Student: The target is a transmembrane protein from Herbaspirillum, possibly just one domain of it: MKPSRLFIHPTLPERKVRHGFNWGALTLSTLWAFSEELLPQAGRLFAAEVAAKLLCTFDSPVTWSLALMLTLAKALYCGWRGNDWIVQSLTAKGYRLV

The starting antibody Fv, numbered sequentially along its heavy (HC) and light (LC) chains, is: VH: EVQLQESGAELMKPGASVKISCKATGYTYDSYGIEWIKQRPGHSLEWIGEIIVDPGVAYYNEKVKGKVTFTADASSNTAYMQLSSLTSEDSAVYYCARETKDNTYWGQGTTLTVSS VL: DIELTQSPATLSVTPGDSVSLSCRASQSISNFLHWYQQKSHESPRLLIKYASTLASGIPSRFSGSGSGTDFTLSINSVETEDFGVYFCQQLYSFPYTFGGGTKLDIK

Tutor: All structures and effects here are computed, with outcomes drawn from comparing predicted interfaces rather than from measurements.

Student: What does HC p.Ser31Val/p.Tyr32His with LC p.Tyr50Phe/p.Tyr92Arg do?

Tutor: It ranks far worse than the start, with no reliable binding pose. Originally, HC Ser31 rests against target Arg5, LC Tyr92 against target Pro10 and Thr11, and LC Tyr50 hydrogen-bonds to target Arg96. Phenylalanine lacks that hydroxyl, but no single mutation can be blamed.

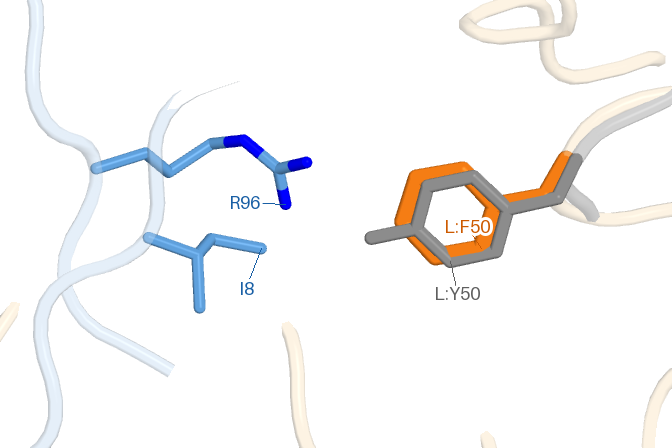
LC p.Tyr50Phe overlaid on the earlier pose near target Ile8 and Arg96, with the old side chain gray, the new orange and target residues blue. The close-ups each come from a single predicted structure, whose polar contacts are dashed; the description keeps to bonds found in a majority of the models.

Student: And HC p.Asp30Arg/p.Pro55Phe with LC p.Phe32Asn/p.Tyr92Leu?

Tutor: The predicted effect is strongly negative, and the placement becomes uncertain. Arginine reverses the charge that paired HC Asp30 with target Lys2. The other mutations replace rings lying against target Asp84, Val87 and Pro10, so several losses may combine.

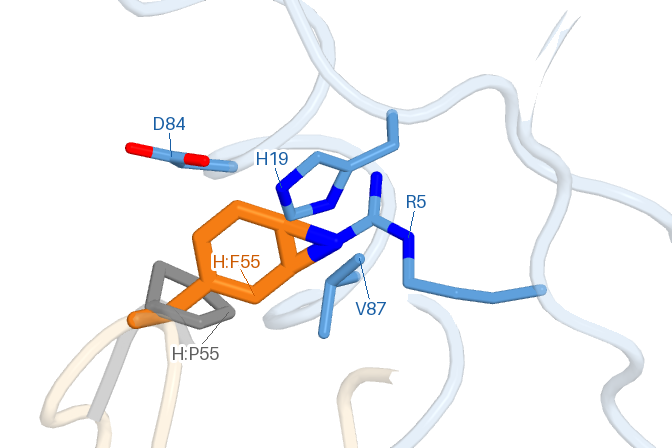
HC p.Pro55Phe with target Arg5, His19, Asp84 and Val87.

Student: How about HC p.Val57Leu alone?

Tutor: It ranks lower. In CDR-H2, valine touches Val87, Gln88 and Thr91 on a target helix, while leucine keeps only Gln88. HC Ile52 also loses target Phe7. Despite new contacts elsewhere, the longer side chain seems to fit less well in these surroundings.

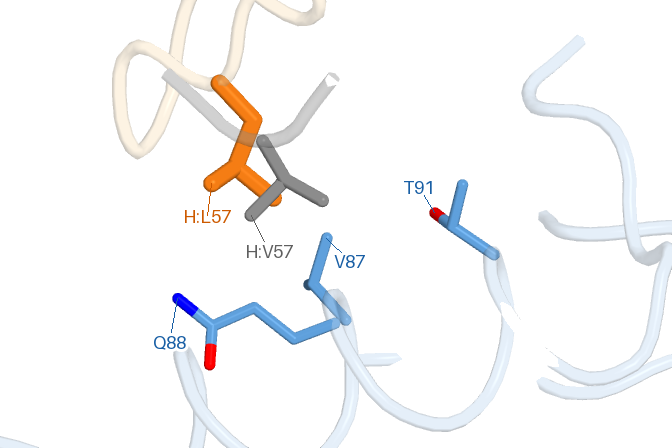
HC p.Val57Leu with target Val87, Gln88 and Thr91.

Student: What happens with HC p.Ser31Gln/p.Ile52Tyr/p.Val57Phe?

Tutor: This variant underperforms badly in silico and has no dependable pose. HC Ile52 normally nestles among target Phe7, Val87 and Leu97. Aromatic rings at both 52 and 57 may crowd that hydrophobic patch, though the glutamine could also contribute.

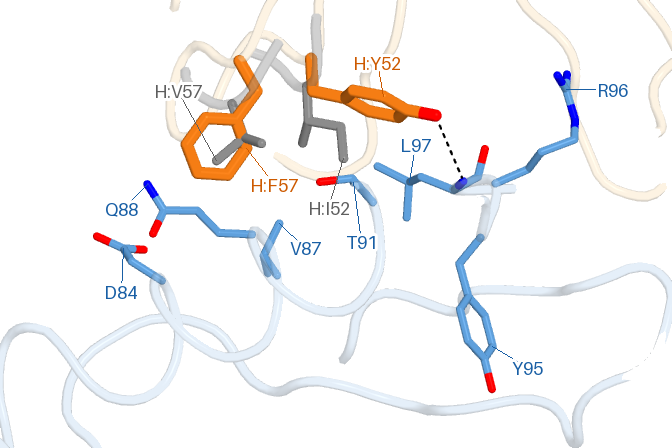
HC p.Ile52Tyr/p.Val57Phe with target residues including Val87, Thr91 and Leu97.

Student: And LC p.Phe94Arg?

Tutor: It ranks better and becomes the current lead. The CDR-L3 phenylalanine simply leans on target Gly94, whereas arginine hydrogen-bonds to the backbone of target Thr91 and Tyr95. Its long, donor-rich side chain probably suits the carbonyl oxygens available where a helix gives way to a loop.

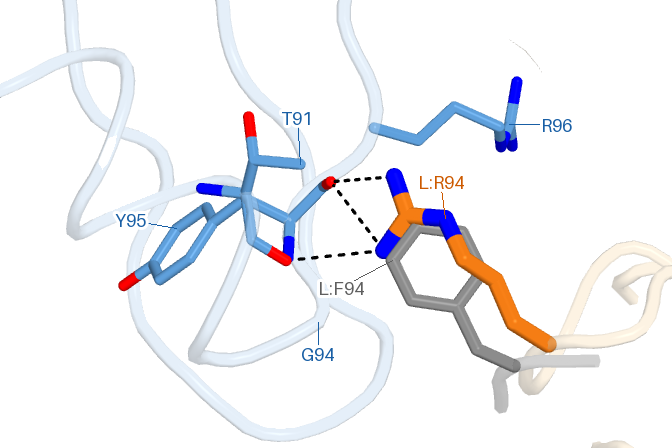
LC p.Phe94Arg with target Thr91, Gly94, Tyr95 and Arg96.

Student: What about HC p.Gly33Tyr/p.Ile52Leu/p.Glu99Leu?

Tutor: It ranks far below the current lead, with no convincing pose. Tyrosine adds bulk where glycine grazed target Leu97, leucine reshapes position 52, and the salt bridge from CDR-H3 Glu99 to target Arg96 becomes impossible. Their effects cannot be separated.

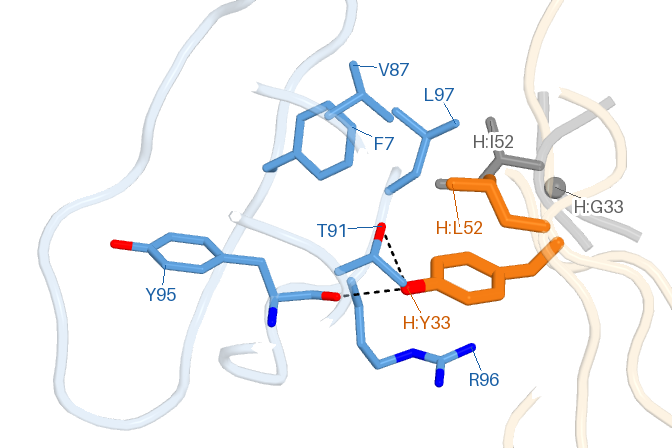
HC p.Gly33Tyr/p.Ile52Leu with target residues including Phe7, Val87 and Leu97.

Student: How does HC p.Tyr29Ser/p.Glu99Gly with LC p.Tyr50Val/p.Leu91Lys fare?

Tutor: It is expected to reduce affinity sharply, and no clear pose emerges. HC Glu99, LC Tyr50 and LC Leu91 all contacted target Arg96. Replacing them together, and putting a positive lysine nearby, plausibly makes that site inhospitable.

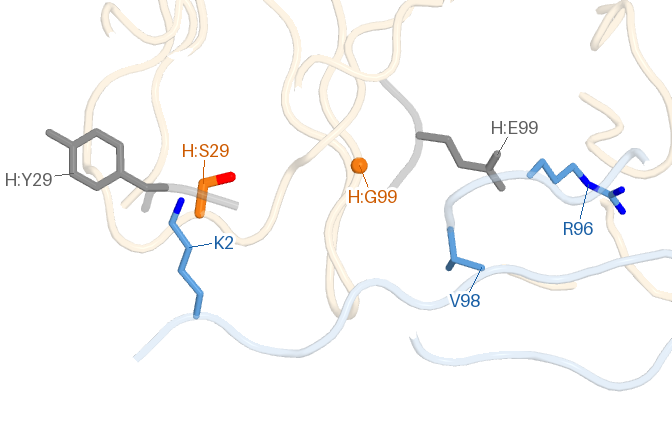
HC p.Tyr29Ser/p.Glu99Gly with target Lys2, Arg96 and Val98.

Student: And HC p.Tyr32Phe with LC p.Tyr50Ile/p.Leu91Ile/p.Tyr96Ala?

Tutor: This ranks worse. HC 32 still just brushes target Leu97, but all three LC positions let go of target Arg96. A hydrogen bond and two packing partners disappear, which likely explains the decline.

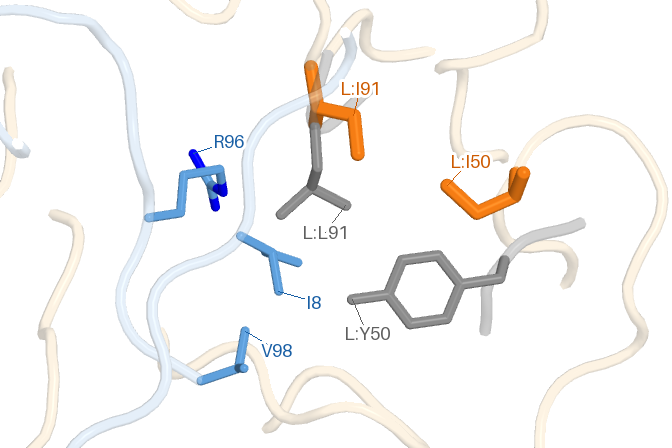
LC p.Tyr50Ile/p.Leu91Ile with target Ile8, Arg96 and Val98.

Student: What of HC p.Gly33Thr/p.Asp54Asn/p.Val57Met?

Tutor: The predicted effect is negative. Asparagine removes a negative charge near target Asp84, but the backbone hydrogen bond between position 54 and target Arg5 goes too. Methionine trades target Thr91 for Val87, and threonine adds little. HC Ile52 loses target Phe7 and Val87, suggesting a looser CDR-H2 fit.

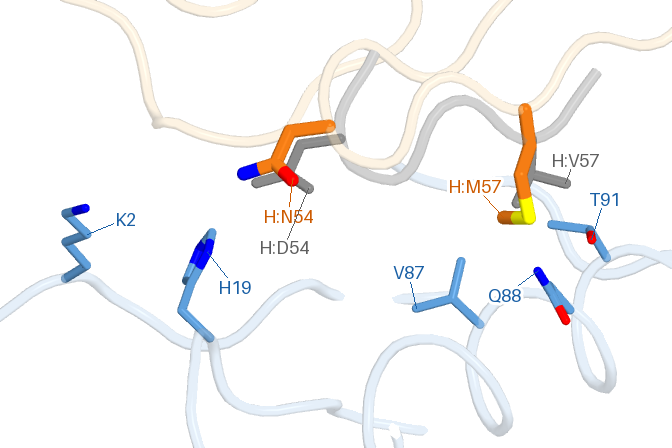
HC p.Asp54Asn/p.Val57Met with target residues including His19, Val87, Gln88 and Thr91.

Student: And HC p.Glu50Phe with LC p.Phe32Trp/p.Leu91Met?

Tutor: It outperforms the current lead in silico and takes its place. HC Phe50 reaches target Thr91, where glutamate had no lasting contact. In CDR-L1, tryptophan spreads across target Ile8, His9 and Pro10, while phenylalanine covered only Pro10. Methionine stays against target Arg96. The broader packing apparently outweighs losing LC Tyr50's hydrogen bond, though the credit is shared.

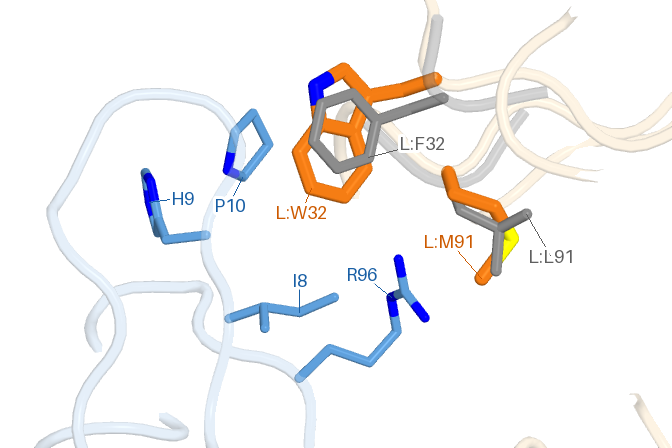
LC p.Phe32Trp/p.Leu91Met with target Ile8, His9, Pro10 and Arg96.

Student: What does HC p.Tyr29Phe/p.Tyr32Phe/p.Val57Leu/p.Glu99Val do?

Tutor: It is expected to enhance affinity, so it becomes the current lead. Position 29 releases target Lys2, but HC Thr28 and Asp30 now pack there, and Phe32 meets target Val98. Val99 gives up the salt bridge to target Arg96, so that pairing is dispensable here. Leu57 now keeps all three helix contacts, suggesting its fit depends on its neighbors. The contacts do not single out a cause.

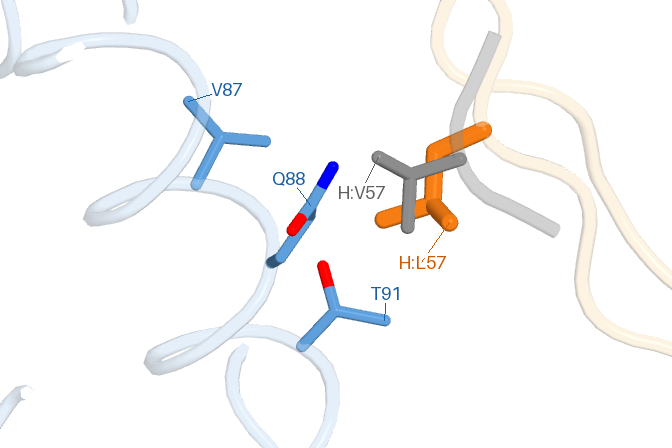
HC p.Val57Leu with target Val87, Gln88 and Thr91.

Student: How about HC p.Glu35Pro?

Tutor: It ranks far lower, leaving no trustworthy pose. Glutamate only skims target Arg96, so lost contact explains little. Proline restricts the backbone and lacks an amide hydrogen, which may disturb the strand supporting CDR-H1.

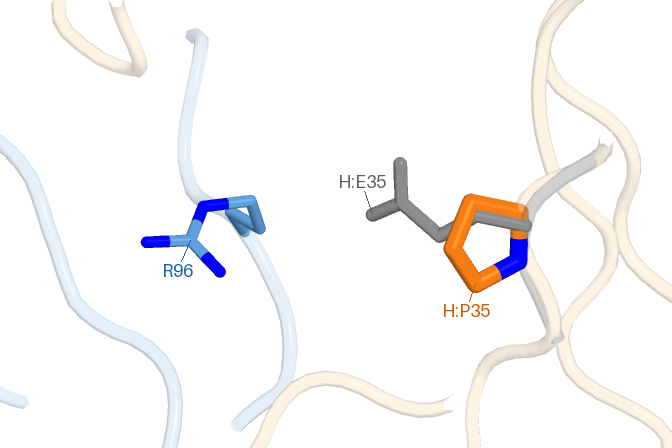
HC p.Glu35Pro overlaid on the earlier pose near target Arg96.

Student: And HC p.Ser31Gly/p.Phe50Tyr/p.Val99Phe?

Tutor: That underperforms in silico. In the current lead, CDR-H1 Ser31 hydrogen-bonds to target His19 and the backbone of target Pro3, and glycine loses both bonds. Tyr50 only grazes target Thr91, and HC Thr28 loses its contacts. A new backbone hydrogen bond between Phe99 and target Arg96 seemingly cannot compensate.

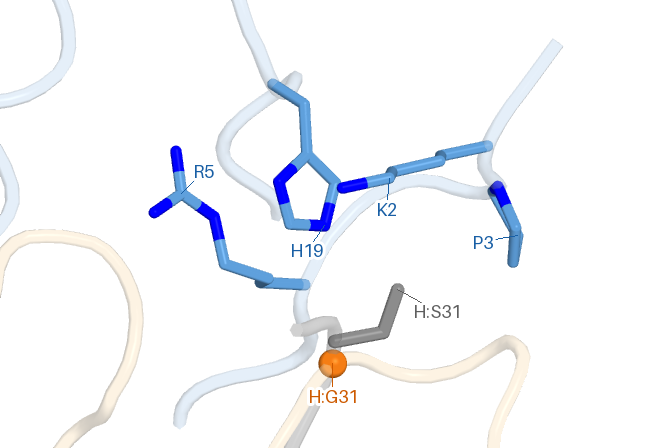
HC p.Ser31Gly with target Lys2, Pro3, Arg5 and His19.

Student: What about HC p.Ser31Ile/p.Val99Glu with LC p.Trp32Phe/p.Arg94Tyr?

Tutor: It ranks worse. Isoleucine packs widely and gains a backbone hydrogen bond with target Arg5, and glutamate restores the salt bridge to target Arg96. However, serine's hydrogen bonds vanish, LC 32 retreats to target Pro10, and LC Tyr94 bonds to the backbone of target Tyr95 but not Thr91. Those losses probably dominate.

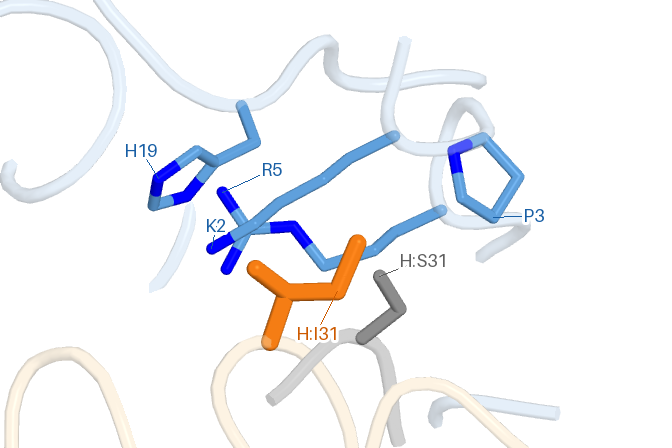
HC p.Ser31Ile, with the old binder overlaid on the new pose, near target Lys2, Pro3, Arg5 and His19.

Student: And HC p.Thr28Ser/p.Ile52Thr/p.Lys101Asn with LC p.Tyr92Phe?

Tutor: The predicted effect is negative. The smaller, polar Thr52 keeps only target Leu97, and Ser28 loses target Lys2. Neutral Asn101 forfeits lysine's salt bridge to target Glu14 and its packing against target Leu6. LC 92 still touches target Pro10, so the HC mutations look likelier causes.

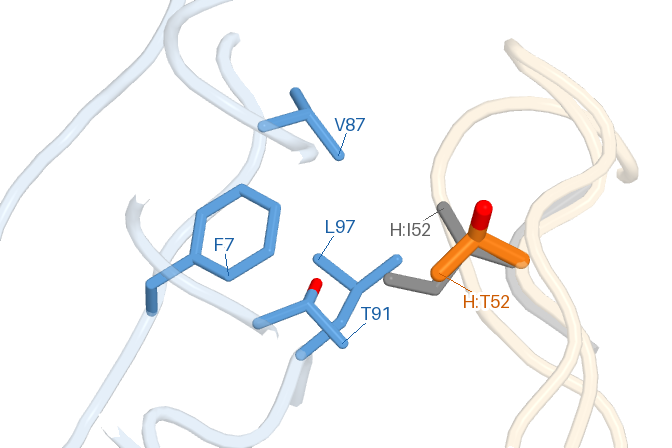
HC p.Ile52Thr with target Phe7, Val87, Thr91 and Leu97.

Student: What does HC p.Thr28Val do?

Tutor: It ranks about the same, and the current lead stays. Valine has threonine's branched shape and likewise touches target Lys2 and Pro3, suggesting the hydroxyl matters little.

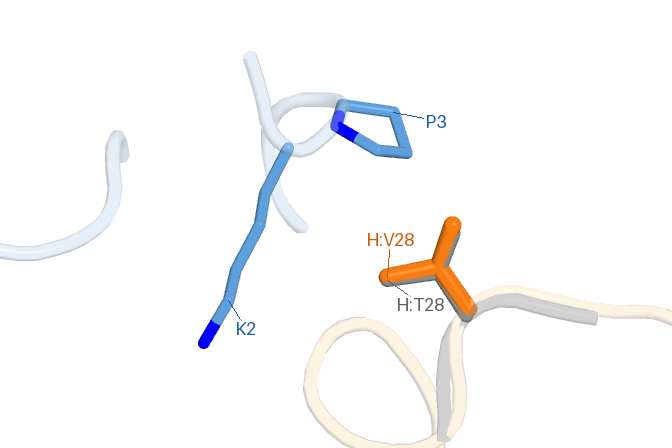
HC p.Thr28Val with target Lys2 and Pro3.

Student: Which design is best overall?

Tutor: The one carrying HC p.Tyr29Phe/p.Tyr32Phe/p.Glu50Phe/p.Val57Leu/p.Glu99Val and LC p.Phe32Trp/p.Leu91Met/p.Phe94Arg. It ranks far above the start, with a moderately confident predicted interface.

Its sequence is: VH: EVQLQESGAELMKPGASVKISCKATGYTFDSFGIEWIKQRPGHSLEWIGFIIVDPGLAYYNEKVKGKVTFTADASSNTAYMQLSSLTSEDSAVYYCARVTKDNTYWGQGTTLTVSS VL: DIELTQSPATLSVTPGDSVSLSCRASQSISNWLHWYQQKSHESPRLLIKYASTLASGIPSRFSGSGSGTDFTLSINSVETEDFGVYFCQQMYSRPYTFGGGTKLDIK

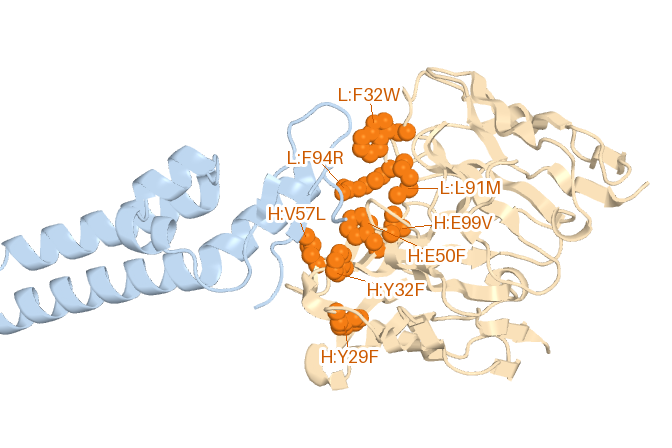
The whole final complex, with the target pale blue, the binder pale orange and side chains differing from the start as orange spheres.

Student: So what does this target want from a binder?

Tutor: The predictions favor aliphatic packing from HC Ile52 against target Phe7, Val87 and Leu97, with HC Phe50, Pro55 and Leu57 along the target helix. They favor a broad aromatic at LC 32 over target Ile8 to Pro10, and LC Met91 and Tyr96 against target Arg96.

Among polar contacts, the best support is for arginine at LC 94, bonding to the target backbone. The best design also pairs HC Ser31 with target Pro3 and His19, and HC Asp30, Asp54 and Lys101 with target Lys2, Arg5 and Glu14, respectively.

The predictions disfavor proline at HC 35 and stripping away several partners of target Arg96 at once. Bulk at HC 33 and replacements for HC Ile52 or Ser31 also look risky, although those appear only alongside other mutations.